Residue replacements in a minibinder against a CoA-binding domain-containing protein

The target is a CoA-binding domain-containing protein from Candidatus Falkowbacteria.

Target sequence: MRLTKNKIVAVVGASADPEKYGNKILNTLKVKGVKVYPVNPKADCIGGLRVWHSLKELPEKPDIISIVVPPAVSLQIVEQAKELGFDNLWFQPGSFDEQVIKKAESLNLNIEIEACILVAAISL

Starting binder sequence: SERANAERMARRLEELIGQLERAHAAGDREAFRTEYAKLPTNKDFFVDALRDYGLEGDPGFRARIEEVDRVLARLRPYL

Here is the predicted structure of the unmutated complex.
């Protein structure tokens, strides 16, 4: 799974709080020219971008889902991604446990758990 | 649980320290730089999680943060 400028990225756990990694990931991708969709069930706008309240509401299929939510929420995201045909999940530290990974693998989804998408975005 | 996730993140930091130390000992410069770059970001996510969970005061978790900082400082000259 590789981040390039032509990818569409959904950021699940996007945040308006500049101290949160959901904000840093979103803003770095945006500044680098990556098309991004912030996903957060409670916000309407972050950094001048419209926020989508769920993956189902997205206006197009993302190439990569960046996941920066706790494991219990990630488990739900894995199930939703499979249902919607979104195959590529990029997990940040603290967003997964063994149950999440086993579920994603059992659903034949592509997962990234070693690299940090923020580090990859900075290198674009 | 939040504590269980924090404990998992702390173990991941230990694993990354080990990977960095092994890359350094092997003289593998590319692997060393790759592993070195992972550690600050993983630590920062851990710190944020502890703040969110109300676990910043836990002496074991604080000790892990300090260990990461010591390893990074010690190995920085070899970048």
């Amino acid at each position: 799974m590789r981040l390039t400028k032509n990818k569409i990225v959904a950021v699940v756990g996007a945040s308006a709080d500049p101290e949160k990694y959901g904000n840093k990931i979103l803003n770095t991708l945006k500044v680098k020219g990556v098309k991004v969709y912030p996903v957060n069930p409670k916000a309407d706008c972050i950094g001048g971008l419209r926020v989508w309240h769920s993956l189902k509401e997205l206006p197009e299929k993302p190439d990569i889902i960046s996941i920066v939510v706790p494991p219990a929420v990630s488990l739900q995201i894995v199930e939703q991604a499979k249902e919607l045909g979104f195959d590529n999940l990029w997990f940040q530290p603290g967003s997964f446990d063994e149950q999440v990974i086993k579920k994603a693998e059992s659903l034949n989804l592509n997962i990234e758990i070693e690299a940090c998408i923020l580090v990859a975005a900075i290198s674009l | 649980s939040e504590r269980a996730n924090a404990e998992r993140m702390a173990r991941r930091l230990e694993e990354l320290i080990g990977q960095l130390e092994r890359a350094h000992a092997a003289g593998d410069r590319e692997a060393f730089r790759t592993e070195y770059a992972k550690l600050p970001t993983n630590k920062d996510f851990f710190v944020d999680a502890l703040r969110d969970y109300g676990l910043e005061g836990d002496p074991g978790f604080r000790a892990r943060i300090e260990e990461v900082d010591r390893v990074l400082a010690r190995l920085r000259p070899y970048l």

All structures and outcomes here are computer predictions, with nothing measured in a lab.

1. What does F45Y, in the binder's second helix, do? The variant greatly underperforms the parent sequence, here the starting binder, in silico. Binder F45 rests against target Y21, Q92 and P93, whereas with tyrosine the binder cannot be placed reliably. The added hydroxyl may lack room or a hydrogen-bond partner.

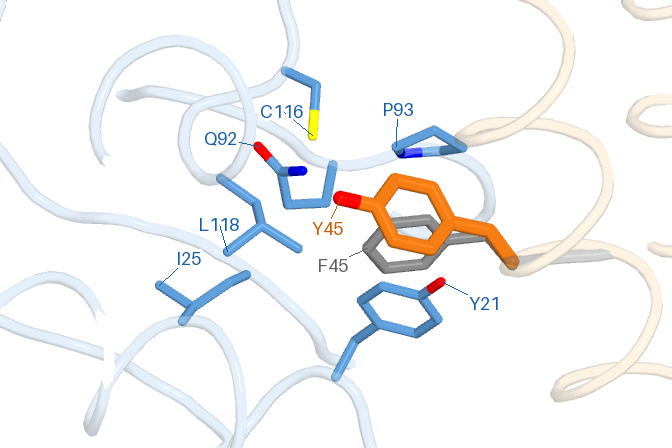
F45Y laid onto the parent's pose, with the old side chain gray, the new one orange, and target residues, including Y21, Q92 and P93, blue. Throughout, dashed lines are the polar contacts of just the one model drawn; the text counts only contacts that most of the models share.

2. How does T34I, in the same helix, compare? It performs about the same as the parent sequence in silico and is not kept. Neither side chain touches the target consistently, which probably explains the indifference. Binder D48 loses its contact with target Y21 at no evident cost.

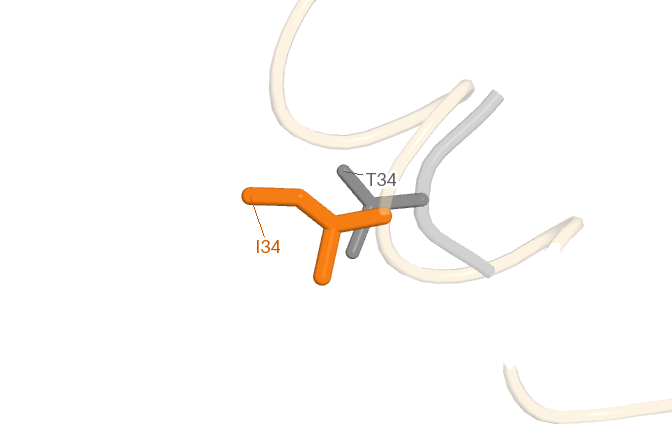
T34I, with no target residue near enough to draw.

3. What happens with A37L, also in helix 2? In silico, it underperforms by a wide margin. Binder A37 has no lasting contact with the target, yet leucine leaves the complex without a dependable arrangement. The contacts do not explain this result.

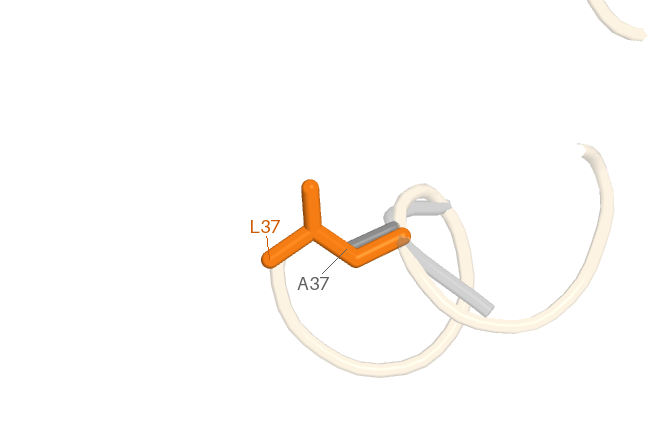
A37L laid onto the parent's pose, with no target residue close enough to show.

4. How does F45T fare? This variant underperforms heavily in silico. Where the binder's phenyl ring meets target Y21, Q92 and P93, threonine yields no trustworthy placement. Its short, polar side chain probably cannot cover the same surface.

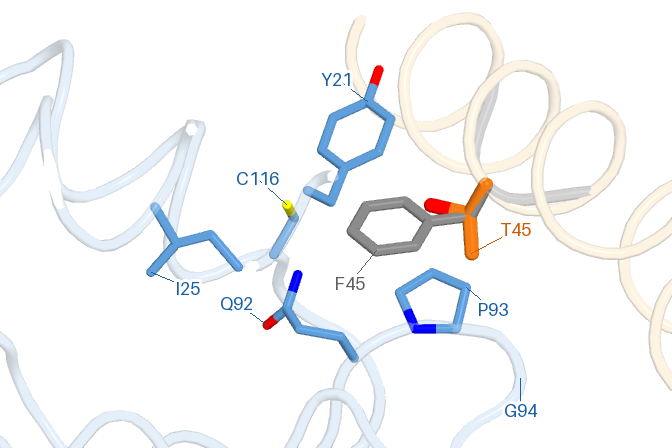
F45T on the parent's pose, near target Y21, Q92 and P93.

5. What follows from N5E, in the binder's first helix? It greatly underperforms the parent sequence in silico. Binder N5 touches target P71 and hydrogen-bonds to the backbone of target G94, but with glutamate the binder's position becomes uncertain. A longer, charged side chain that cannot donate a hydrogen bond may suit this loop poorly.

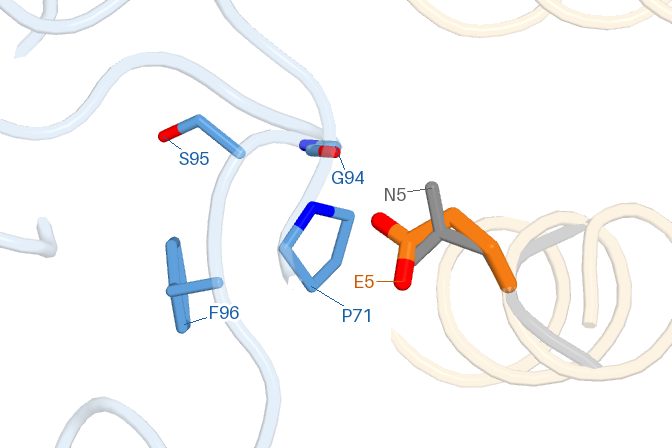
N5E on the parent's pose, beside target P71, G94, S95 and F96.

6. What about M9H, a turn further along helix 1? The replacement underperforms sharply in silico. Binder M9 lies against target P93 and G94, and no convincing complex emerges with histidine. Flexible, nonpolar methionine may mould to this loop better than a rigid, polar ring.

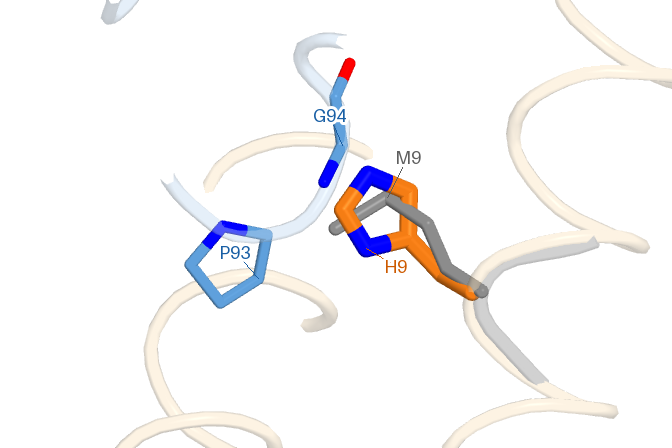
M9H on the parent's pose, next to target P93 and G94.

7. What does T41I, in helix 2, do? It greatly outperforms the parent sequence in silico and is carried forward. Binder T41 touches target C116, while isoleucine reaches both C116 and target Y21. Trading a hydroxyl for more hydrocarbon plausibly improves the fit against these largely nonpolar side chains. The binder also shifts, which may contribute: its N5 moves from target P71 and G94 to D97, and its R8 leaves D97 to lie against target F96 and hydrogen-bond to that residue's backbone.

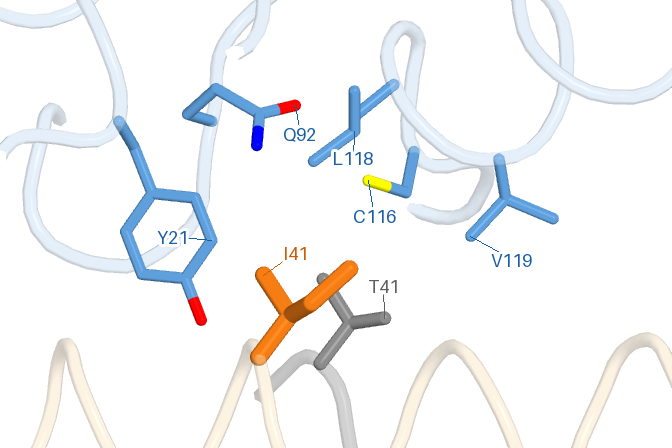
T41I among target Y21, Q92, C116, L118 and V119.

8. How does R12N, in helix 1, fare? Against the parent sequence, now carrying T41I, it underperforms severely in silico. Binder R12 makes both a salt bridge and a backbone hydrogen bond with target E114, whereas asparagine gives no reliable placement. It is probably too short to span the gap, and it lacks the positive charge.

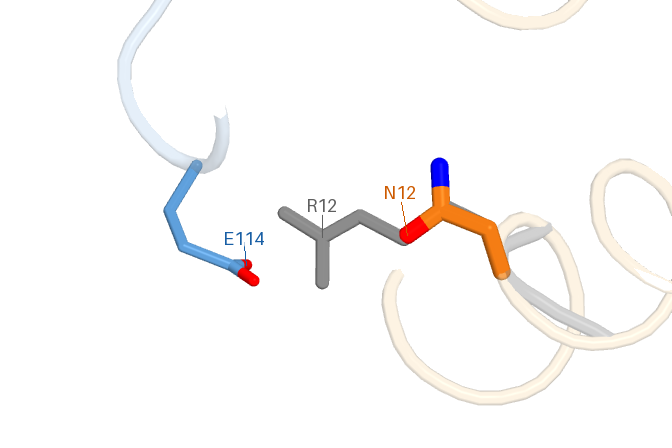
R12N laid onto the parent's pose, with target E114.

9. What comes of F45I? In silico, the variant underperforms by a large margin. In the shifted complex, binder F45 contacts target Y21, V68, Q92, P93 and G94, but the model cannot settle the binder's position with isoleucine. Being hydrophobic seems insufficient here, perhaps because a branched chain cannot mimic a flat ring.

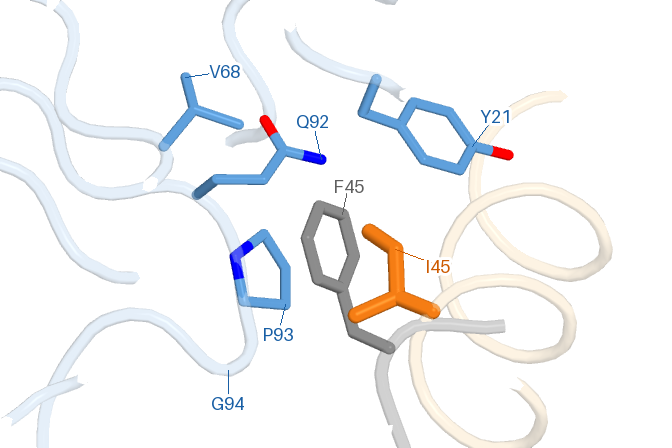
F45I with target Y21, V68, Q92, P93 and G94.

10. How does F45M compare? It underperforms the parent sequence heavily in silico. Methionine keeps target V68 and G94 but exchanges Y21, Q92 and P93 for V69 and S95 as the binder moves. Binder D52 gains a salt bridge to target K20, while binder N5 and A37 lose target D97 and V119 respectively, and binder R8 loses its hydrogen bond to target F96. The phenyl ring may therefore help orient the whole binder.

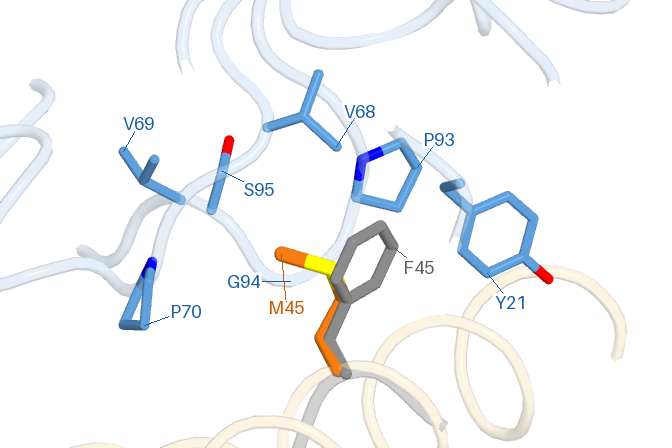
F45M with the old binder laid onto the new pose, near target Y21, V68, V69, G94 and S95.

11. What happens with K38E, a charge reversal in helix 2? It outperforms in silico and joins T41I in the parent sequence. Binder K38 only grazes target E114, C116 and V119, whereas glutamate settles against target A115, C116 and V119 and hydrogen-bonds to the C116 backbone. Unlike lysine's amino group, a carboxylate can accept a bond from a backbone NH. The closer fit seems to outweigh the loss of the salt bridge between binder R12 and target E114.

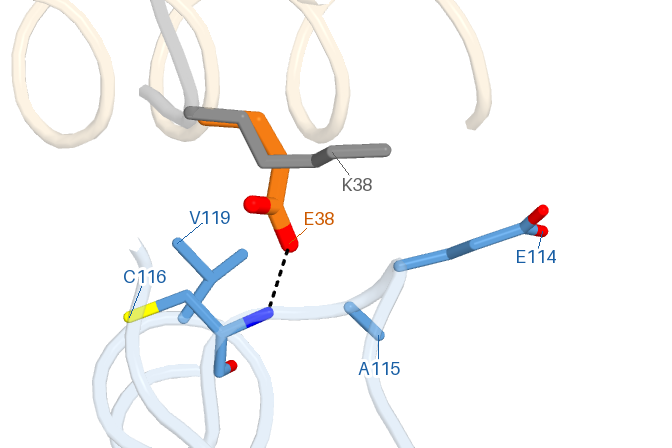
K38E beside target E114, A115, C116 and V119.

12. What is the effect of F45N? This replacement greatly underperforms in silico. Binder F45 now sits against target Y21, V68, Q92 and P93, and asparagine produces no dependable complex. As with the other replacements here, the site appears to need phenylalanine's shape and nonpolar character together.

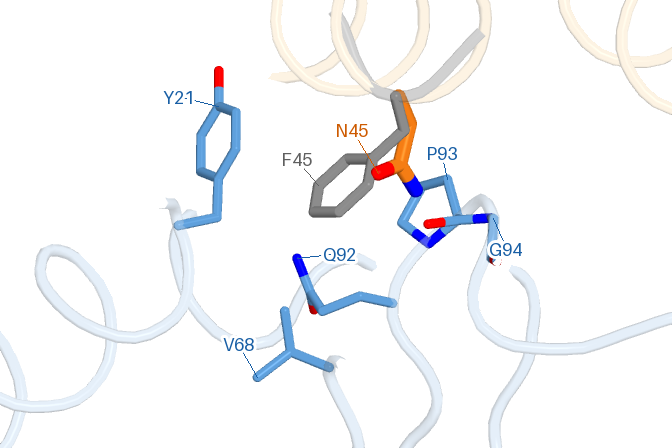
F45N on the parent's pose, among target Y21, V68, Q92, P93 and G94.

13. How does E66R, in the binder's third helix, fare? It roughly matches the parent sequence in silico, so E66 stays. Neither glutamate nor arginine makes lasting contact with the target, so the charge here probably matters little to the interface.

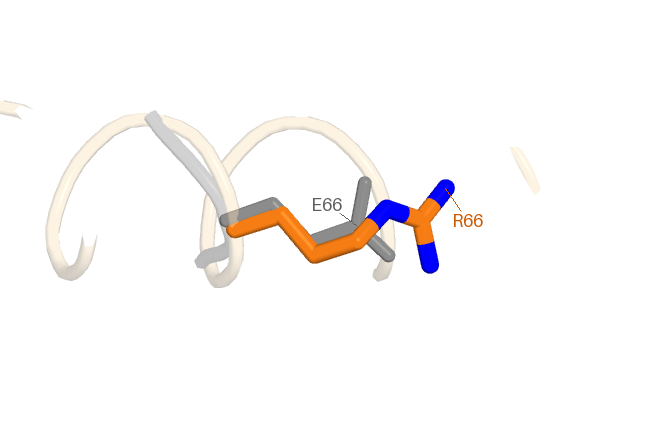
E66R, with no target residue within drawing distance.

14. What does R8E, in helix 1, do? The variant underperforms in silico. Binder R8 leans on target F96 and hydrogen-bonds to its backbone, while glutamate holds no consistent contact. Binder N5 also loses target D97, and a gained contact between binder M9 and target P93 does not compensate. Glutamate probably lacks the required reach and hydrogen-bond donors, and nearby D97 may repel it.

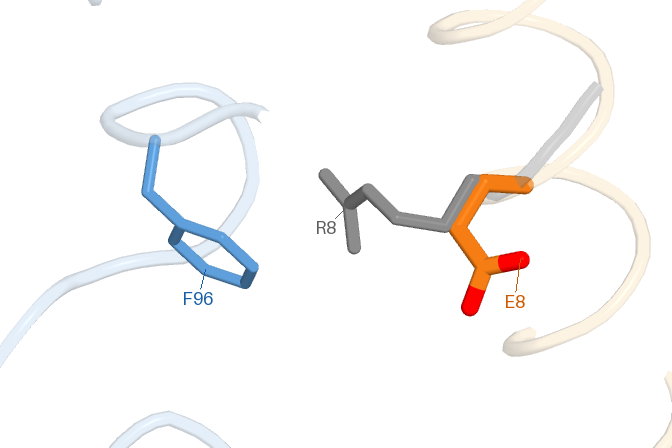
R8E with target F96.

15. What follows from R12K? In silico it is about level with the parent sequence, and is not adopted. Lysine preserves arginine's hydrogen bond to the backbone of target E114 and adds a salt bridge to that residue. Binder E15 also comes close to the like-charged E114, possibly offsetting any gain. Either long, basic side chain seems to serve.

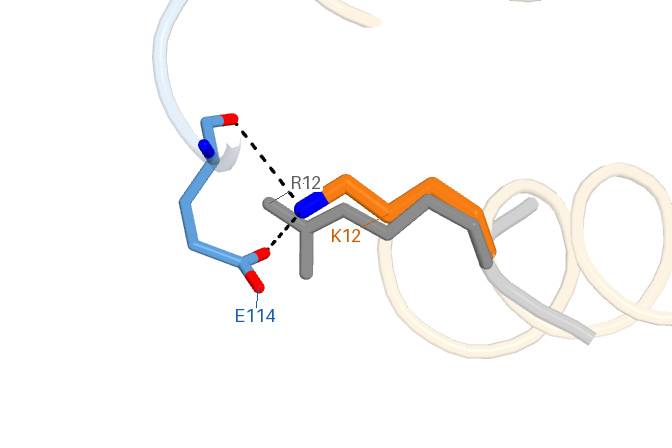
R12K with target E114.

16. How does N5K compare? It underperforms by a wide margin in silico. Binder N5 touches target D97 and hydrogen-bonds to the backbone of target F96. Lysine keeps the D97 contact and adds a salt bridge, but binder positions 5 and 8 both lose their bonds to the F96 backbone. Together with N5E, this suggests that a short, neutral amide suits the loop better than a longer side chain of either charge.

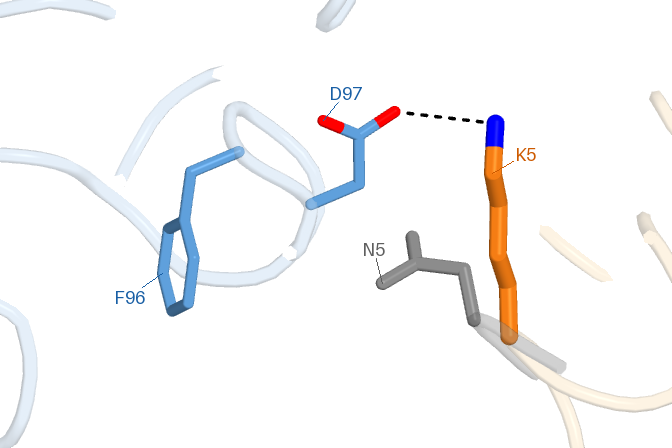
N5K beside target F96 and D97.

The best design overall is T41I/K38E, which greatly outperforms the starting binder in silico and has a confidently predicted interface.

Final binder sequence: SERANAERMARRLEELIGQLERAHAAGDREAFRTEYAELPINKDFFVDALRDYGLEGDPGFRARIEEVDRVLARLRPYL

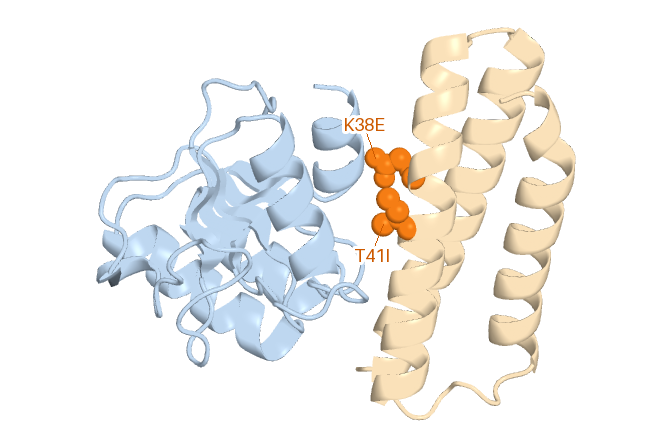
The whole final complex, with the target pale blue, the binder pale orange and the side chains changed by T41I/K38E as orange spheres.

Against this target, the predictions favor a nonpolar centre on binder helix 2. Position 45 calls for phenylalanine against target Y21, V68, Q92 and P93, since tyrosine, threonine, isoleucine, methionine and asparagine all fall far short. Beside it, isoleucine at position 41 spans target Y21 and C116.

Around that centre, they favor hydrogen bonds to the backbone of the target's loops. Binder glutamate 38 reaches target C116, binder asparagine 5 and arginine 8 reach target F96, and arginine or lysine at binder position 12 reaches target E114.

The predictions argue against glutamate or lysine at binder position 5, glutamate at 8, histidine at 9, asparagine at 12 and leucine at 37. The replacements tried at 34 and 66, outside the interface, change little. A new salt bridge is no guarantee of better predicted binding, especially when it comes at the expense of backbone hydrogen bonds or the phenyl ring's packing.